Our target is a TNase-like domain-containing protein from Burkholderiales. The site we care about is mostly helical, with adjoining loops, and it mixes hydrophobic side chains with charged ones.

Here is the target sequence: MIEAALLCLVVGISDGDTIKVRCADQPQKVIRLAEIDAPEKAQAFGQRSKEMLSTLCFKKQAEIRPSTRDRYGRTVARVICTGTDANAAMVRSGMAWAYTRYLTDPKIQAMEIVAHRERLGLWADANPVPPWEWRKSHSKRS

The binder is a nanobody, and it starts out like this: QVQLVETGGGLVQPGGSLRLSCTASGFTFSGLIWTWYRQAPGKQRELVAVIIVFFDQINYTDSVRGRFTISRDNTKNMVYLQMNSLKPEDTAVYYCNVFFNESWGQGTQVTVSS

In silico complex, binder last:
């Protein structure tokens, strides 16, 4: 499989770490933003996280830099929306967590530290629950 | 490259006020996150204030909350820091930055002394 960057139109925002794109003559595909994990829709800050990603990317051209596929077949990628690194911006604004299991860019983790120190977004909550922990307590309902 | 110019610093007595300005140039405007930092002699650079433009979310370090106000001009690449009730511990070089930029301007000196 060739890991070449693609220029695509963002045609949908599912949540704070998942977008739908249309790339040239290819079928629409779902892109999972690499190295971050956004609050779930039903979780605190879920809607605000989705709105942030929409502001960054919706109806904009995006450079998709794929790295792998997840167990659901989604392309996992770094996403650059009109010059803005959306993965980094989501973490730096406190709208997503750095997801260390697949973390290869230390700048993403550093941005989480800054967002936390600055009490941005989800870090305004004294005891924020990470999405992977939230899913464990809610997985049987969804 | 992004270039940042901080202005508005000076010498002021305790209890006084100053208004700092930050002008950014050399980038396509998408300034989502603007910050003010300060660095006193012998100390690390620390956050003063941050604004996320899209949500109008603003935060301050605890020592300046209620005394300082960050704002921006929606029509210009400019952010401001209104500093009221200044204290000697506010003495520092003040820097601004905007998300994605990794370089720093020269900063502007604020000195609060009687």
């Amino acid at each position: 499989m060739i890991e070449a960057a693609l220029l695509c139109l963002v045609v949908g925002i599912s949540d704070g770490d998942t977008i739908k794109v249309r790339c040239a003559d290819q079928p629409q595909k779902v892109i999972r933003l690499a190295e971050i994990d956004a609050p779930e829709k039903a979780q605190a800050f879920g809607q605000r996280s989705k709105e942030m990603l929409s502001t960054l990317c919706f109806k904009k051209q995006a450079e998709i830099r794929p790295s792998t596929r997840d167990r659901y077949g989604r392309t996992v990628a770094r996403v650059i929306c009109t010059g803005t690194d959306a993965n980094a911006a989501m973490v730096r604004s406190g709208m997503a967590w750095a997801y260390t299991r697949y973390l290869t860019d230390p700048k993403i983790q550093a941005m989480e530290i800054v967002a936390h120190r600055e009490r941005l977004g989800l870090w305004a909550d004294a005891n924020p629950v990470p999405p992977w922990e939230w899913r464990k307590s809610h997985s049987k309902r969804s | 490259q992004v270039q940042l110019v901080e202005t508005g610093g000076g010498l002021v007595q305790p209890g006084g006020s100053l208004r700092l300005s930050c002008t950014a140039s050399g980038f396509t405007f998408s300034g989502l996150i603007w910050t003010w930092y300060r660095q006193a002699p012998g100390k690390q650079r620390e956050l003063v204030a941050v604004i996320i433009v899209f949500f109008d979310q603003i935060n301050y370090t605890d020592s300046v909350r209620g005394r300082f106000t960050i704002s921006r001009d929606n029509t210009k690449n400019m952010v401001y820091l209104q500093m009221n009730s200044l204290k000697p511990e506010d003495t520092a070089v003040y820097y601004c930055n905007v998300f994605f930029n990794e370089s720093w301007g020269q900063g502007t000196q604020v000195t609060v002394s009687s």

Numbering runs sequentially along each chain, with no antibody scheme. Every structure and binding effect we discuss comes from calculation rather than experiment.

In the starting model, the binder's CDR1 lies against the target's Met52, Leu56, Ala89, Arg92 and Ser93. CDR2 spans the target's helix around Met52 and its loop around Leu120, while CDR3 reaches from target Thr84 to Lys107. All mutations are in the binder, and each mutant is built on the best design so far, which we call the reference.

We begin with isoleucine 33 to glutamine, asparagine 59 to histidine and phenylalanine 100 to glutamine. Predicted binding goes sharply downward. In the reference, Ile33 rests against target Arg92 and Ser93, Asn59 hydrogen-bonds to the backbone of target Glu118, and Phe100 covers target Thr84 and Asp85. The mutant cannot be placed reliably on the target, so we cannot tell which of these matters most.

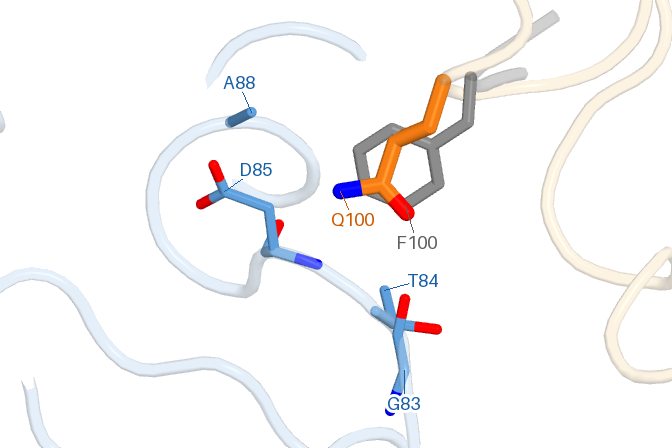
Phenylalanine 100 to glutamine near target Thr84, Asp85 and Ala88, with the old side chain gray, the new one orange and the target's residues blue. Only one of the repeated predictions is pictured each time, with dashes for its possible hydrogen bonds; the text goes by what most predictions agree on, which may be fewer bonds.

Serine 30 to glycine, with phenylalanine 99 to leucine, is likely a setback. Ser30 only grazes the target, but Phe99 lies across target Ala88, Ala89, Arg92 and Met111. Leucine keeps just Arg92, although the binder's Phe100 picks up the alanines. A plausible reading is that this patch suits a broad, flat ring.

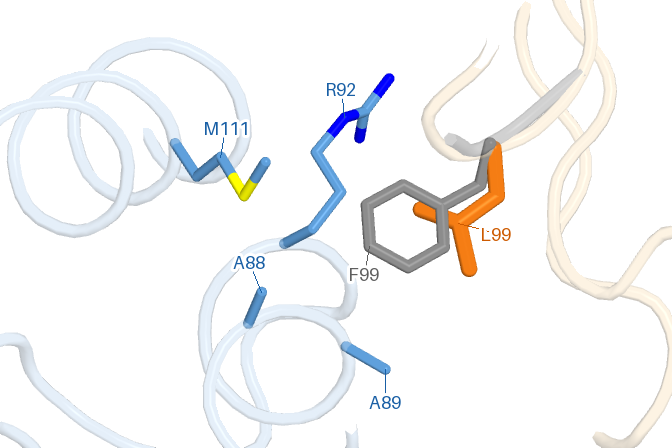
Phenylalanine 99 to leucine, with target Ala88, Ala89, Arg92 and Met111.

Should the binder carry serine 30 to proline, leucine 32 to isoleucine and phenylalanine 99 to tyrosine, its affinity is expected to fall. Tyrosine adds hydrogen bonds to the backbone of target Asp85 and Ala89 but loses Met111. Ile32 keeps target Leu56 while giving up Met52 and Ala89, and Pro30 holds nothing. The new hydrogen bonds apparently cannot make up for the rest.

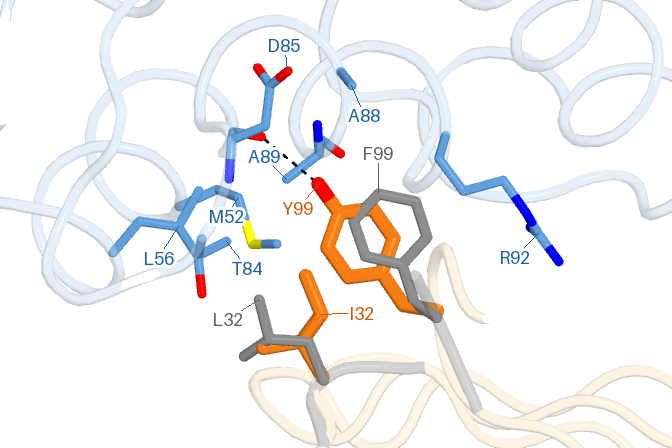
Phenylalanine 99 to tyrosine and leucine 32 to isoleucine, with target Met52, Leu56, Asp85, Ala89 and Arg92.

With asparagine 59 to aspartate and phenylalanine 99 to tyrosine, modelled binding is greatly reduced. No trustworthy complex emerges. Since Tyr99 still allows one in the previous mutant, suspicion falls on Asp59. Aspartate cannot donate a hydrogen bond as asparagine does, and it would bring negative charge close to target Glu118.

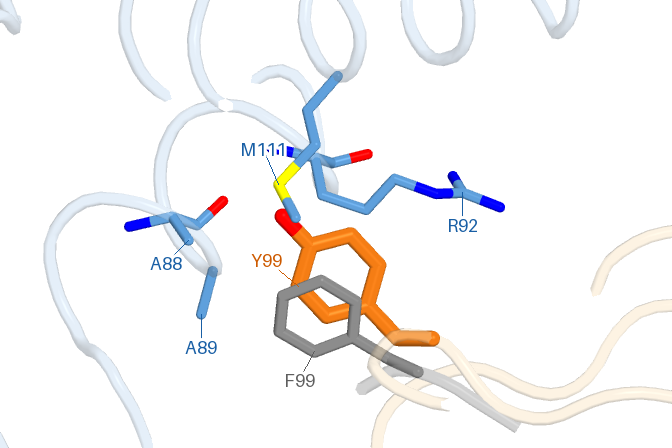
Phenylalanine 99 to tyrosine, with the mutant laid onto the earlier design's pose beside target Ala88, Ala89, Arg92 and Met111.

For phenylalanine 55 to tyrosine, with phenylalanine 100 to histidine, predicted affinity is similar to the reference. Phe55 sits against target Glu51, Met52 and Met95. Tyrosine trades the methionines for contact with Arg48 and a hydrogen bond to Glu51. His100 lets go of the target, which suggests that the ring at 100 contributes little here. We keep the starting design.

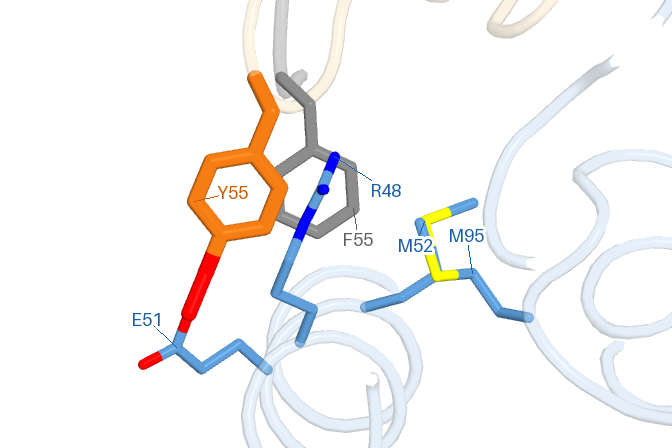
Phenylalanine 55 to tyrosine, with target Arg48, Glu51, Met52 and Met95.

Take isoleucine 33 to tryptophan and phenylalanine 54 to glutamate. The predicted direction is steeply downward, and the model finds no convincing placement. Tryptophan may be too bulky for the space beside target Arg92 and Ser93. Glutamate replaces a hydrophobic contact on target Thr55 with a charge near Glu51. Either could be responsible.

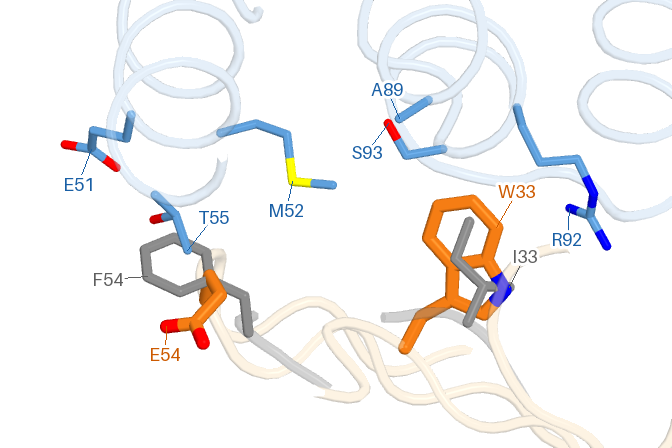
Isoleucine 33 to tryptophan and phenylalanine 54 to glutamate, with target Glu51, Thr55, Arg92 and Ser93.

The combination of leucine 32 to isoleucine, isoleucine 52 to leucine and phenylalanine 100 to tyrosine is likely a large improvement. Ile32 keeps target Leu56 and Ala89, the binder's Leu52 keeps Ser93 but leaves Leu120, and Tyr100 only brushes Asp85 and Met111. So the mutated residues themselves touch less. Nearby, however, the binder's Phe54 gains target Met52, and its Phe55 gains Arg48. CDR2 may be seated better, though the contacts hardly explain so large a gain. This becomes the reference, with all three mutations.

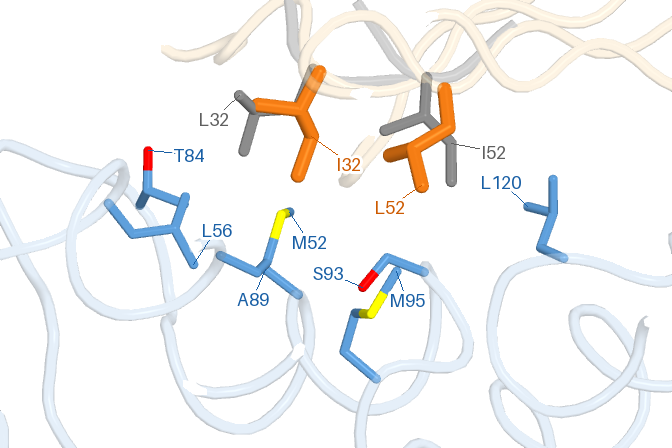
Leucine 32 to isoleucine and isoleucine 52 to leucine, with target Met52, Leu56, Ala89, Ser93 and Leu120.

If we now make phenylalanine 55 to leucine and glutamine 57 to tyrosine, affinity is expected to fall a long way. Tyr57 reproduces the glutamine's contact with target Leu120 and its hydrogen bonds to the backbone of Arg119 and Gly121. Leu55 keeps target Met95 and trades Arg48 for Glu51 and Met52, while the binder's Val50 loses Glu118. Removing the ring may matter, but these contacts do not account for the size of the drop.

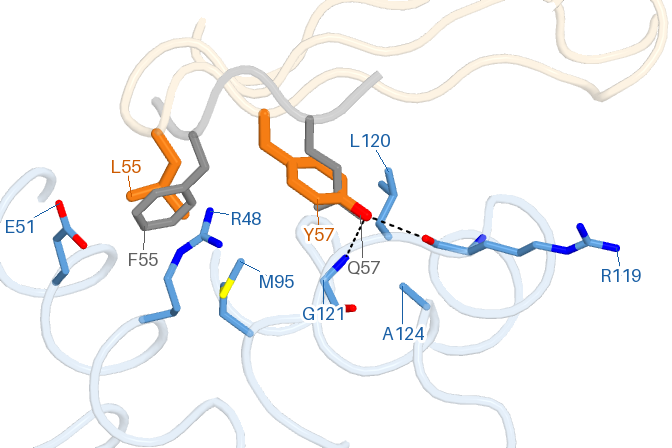
Glutamine 57 to tyrosine and phenylalanine 55 to leucine, with target Arg48, Glu51, Met95, Arg119, Leu120 and Gly121.

Following isoleucine 33 to valine and phenylalanine 54 to isoleucine, computed binding is enhanced. Val33 keeps target Arg92 and exchanges Ser93 for Leu120. Ile54 covers target Met52 and Thr55, just as the ring does. The binder's Phe99 gains a backbone hydrogen bond to Arg92, and its Tyr100 reaches Lys107. Perhaps these smaller hydrophobic side chains let the surfaces settle together. We carry both forward.

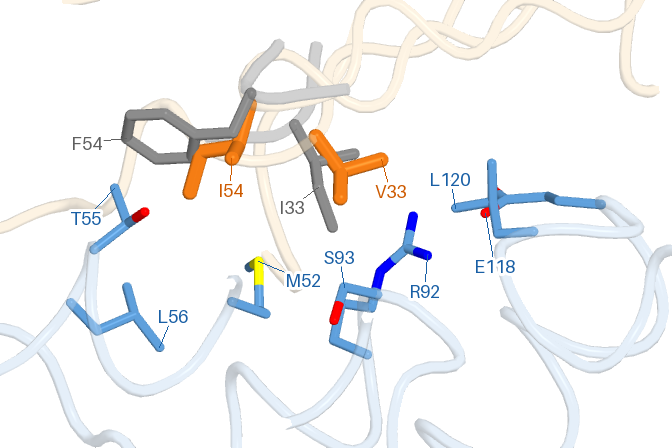
Isoleucine 33 to valine and phenylalanine 54 to isoleucine, with target Met52, Thr55, Arg92, Ser93 and Leu120.

The mutant with valine 50 to leucine and glutamate 102 to valine has far lower predicted affinity than the reference. Leu50 touches the same target residues, Glu118 and Leu120, but Val102 cannot form the salt bridge to target Lys107. The binder's Val33 and the backbone of Phe99 also lose their hold on Arg92. The missing charge pair is a natural suspect, though the longer leucine could be nudging the interface apart.

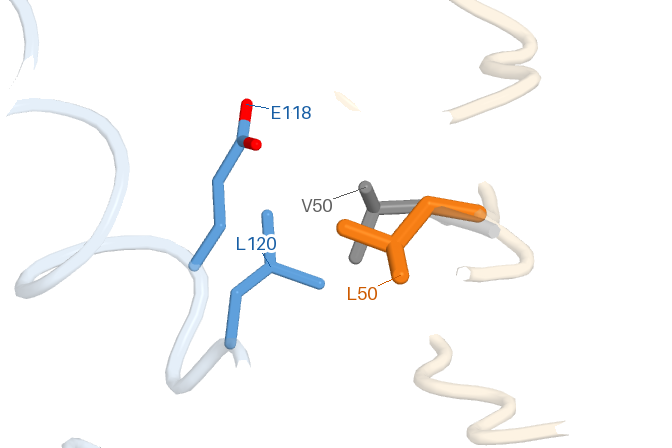
Valine 50 to leucine, with target Glu118 and Leu120.

For glycine 31 to alanine and asparagine 101 to serine, predicted binding moves upward. Neither position makes steady contact before or after, so the effect is presumably indirect; alanine, for instance, could stiffen CDR1. The binder's Phe29 and Ser30 now meet target Thr84, with a hydrogen bond from the backbone of Ser30, while Phe99 loses Met111 and Tyr100 loses Lys107. Both mutations join the reference.

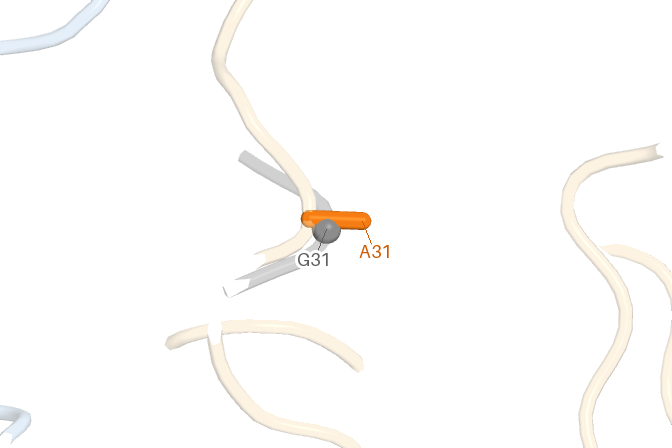
Glycine 31 to alanine, with no target residue close enough to be drawn.

Serine 30 to proline, together with phenylalanine 99 to histidine, is likely a step back. Proline, which has no backbone NH, loses the hydrogen bond to target Thr84 and only skims that residue. His99 retains the backbone hydrogen bond to target Arg92 but none of the packing against Ala88, Ala89 and Arg92. A smaller, polar ring seems a poor match for that patch, although the proline may share the blame.

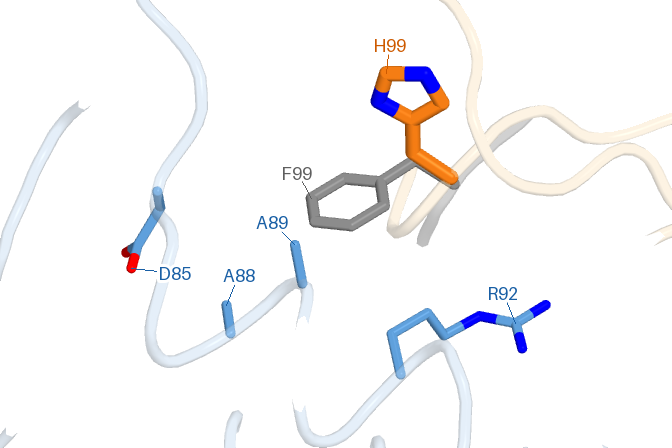
Phenylalanine 99 to histidine, with target Asp85, Ala88, Ala89 and Arg92.

Give the binder phenylalanine 29 to tyrosine and tyrosine 100 to phenylalanine, and its affinity is expected to hold steady. Either ring at 29 rests on target Thr84. Phe100 keeps target Arg92 and Met111 and adds Ala110 and Val114. Notice that the wider contact brings no clear benefit, and the hydroxyl at 100 looks dispensable. The reference stays.

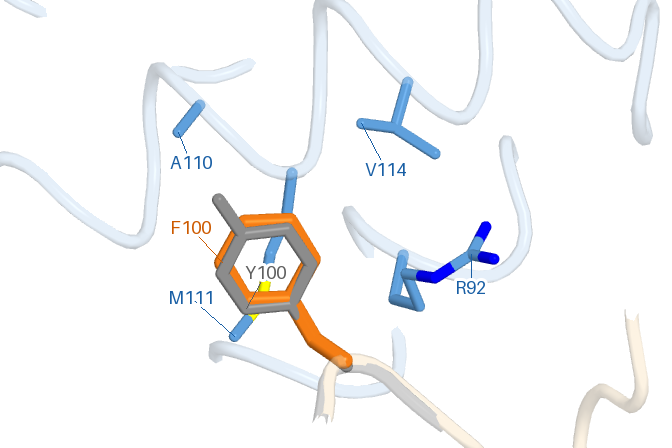
Tyrosine 100 to phenylalanine, with target Arg92, Ala110, Met111 and Val114.

After threonine 28 to isoleucine and isoleucine 54 to valine, modelled binding is essentially unaltered. Ile28 settles against target Gly83, which threonine only grazes, and the binder's Ser30 adds a hydrogen bond to Thr84. Val54 still covers target Met52 and Thr55, so a shorter branched side chain seems sufficient. Neither mutation is kept.

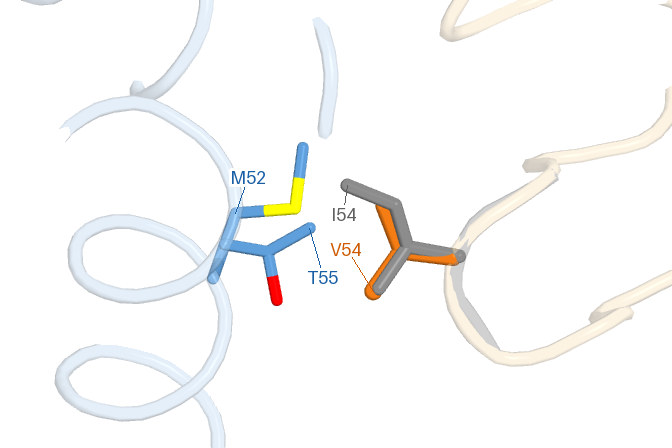
Isoleucine 54 to valine, with target Met52 and Thr55.

With phenylalanine 29 to serine and tyrosine 100 to proline, predicted affinity is comparable to the reference. Both positions lose their target contacts, and the binder's Ser30 leaves Thr84. In exchange, its Phe99 regains target Met111, its framework Tyr37 hydrogen-bonds to Glu118, and Ile32 shifts from Ala89 to Leu56. These two rings appear to be peripheral, with other contacts able to compensate. The reference is unchanged.

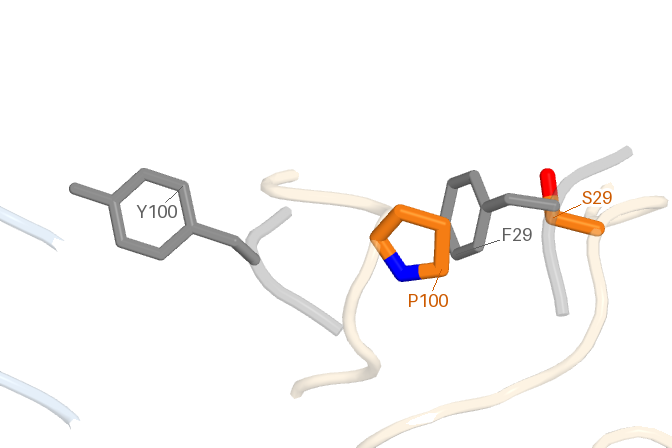
Tyrosine 100 to proline and phenylalanine 29 to serine, with the old binder laid onto the new pose and no target residue close enough to be drawn.

Consider isoleucine 54 to phenylalanine with phenylalanine 55 to glycine. Predicted binding heads strongly downward. Phe54 keeps target Met52 and Thr55 and adds Glu51, but glycine abandons the whole patch of Arg48, Glu51, Met52 and Met95. The binder's Thr35 also loses its hydrogen bonds to target Arg92 and Glu118. Since earlier references carry Phe54, the missing ring at 55 is the likelier cause.

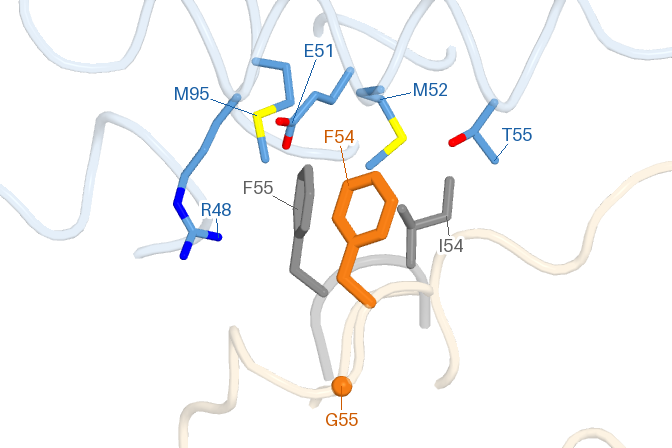
Isoleucine 54 to phenylalanine and phenylalanine 55 to glycine, with target Arg48, Glu51, Met52, Thr55 and Met95.

Threonine 35 to valine, with phenylalanine 99 to leucine, is likely a setback. Valine has nearly the shape of threonine but no hydroxyl, so the hydrogen bonds to target Arg92 and Glu118 disappear. Leu99 holds on to target Ala89 and Arg92 but loses Ala88, and the binder's Ser30 slips off Thr84. Both mutations could contribute.

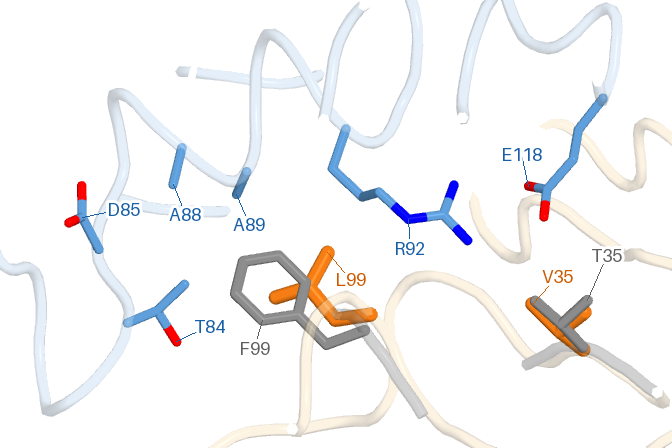
Phenylalanine 99 to leucine and threonine 35 to valine, with target Ala88, Ala89, Arg92 and Glu118.

That leaves our current reference as the best design overall. It differs from the start by Ala31, Ile32, Val33, Leu52, Ile54, Tyr100 and Ser101. Its interface is modelled with confidence, and it is predicted to bind far better than the starting nanobody.

Its sequence is: QVQLVETGGGLVQPGGSLRLSCTASGFTFSAIVWTWYRQAPGKQRELVAVILVIFDQINYTDSVRGRFTISRDNTKNMVYLQMNSLKPEDTAVYYCNVFYSESWGQGTQVTVSS

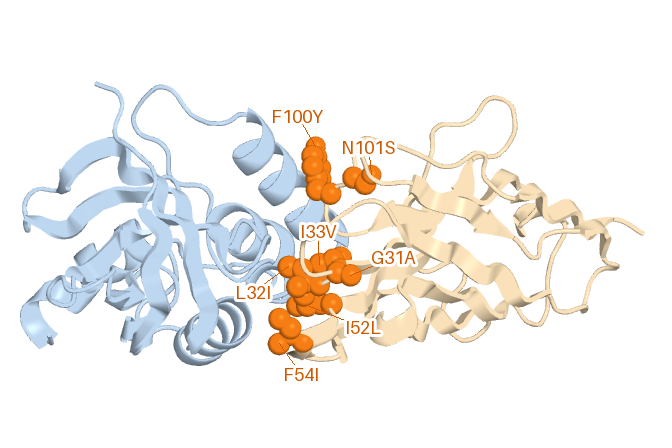
The whole final complex, with the target pale blue, the binder pale orange and the side chains that differ from the start as orange spheres.

So what does this target want? Every mutation here has a partner, so the lessons for individual positions are inferences. The predictions favor two aromatic anchors on the binder: phenylalanine at 99, over target Ala88, Ala89 and Arg92, and phenylalanine or possibly tyrosine at 55, against the patch around target Arg48, Glu51 and Met95. Between them, they favor modest aliphatic side chains, namely Ile32, Val33, Val50, Leu52 and isoleucine or valine at 54, facing target Met52, Thr55, Ala89, Ser93 and Leu120.

They also favor keeping the binder's polar contacts: Thr35 with target Arg92 and Glu118, Gln57 and Asn59 with the target's backbone from Glu118 to Gly121, and Glu102 with Lys107. Binder positions 28, 29 and 100 look forgiving, while Ala31 and Ser101 seem to help as a pair without touching the target.

The predictions argue against replacing Phe99, removing the ring at 55, putting a bulky or polar side chain at 33, or placing a negative charge at 54 or 59. Above all, they favor a close fit around the two anchors, with the hydrogen bonds and the salt bridge left intact.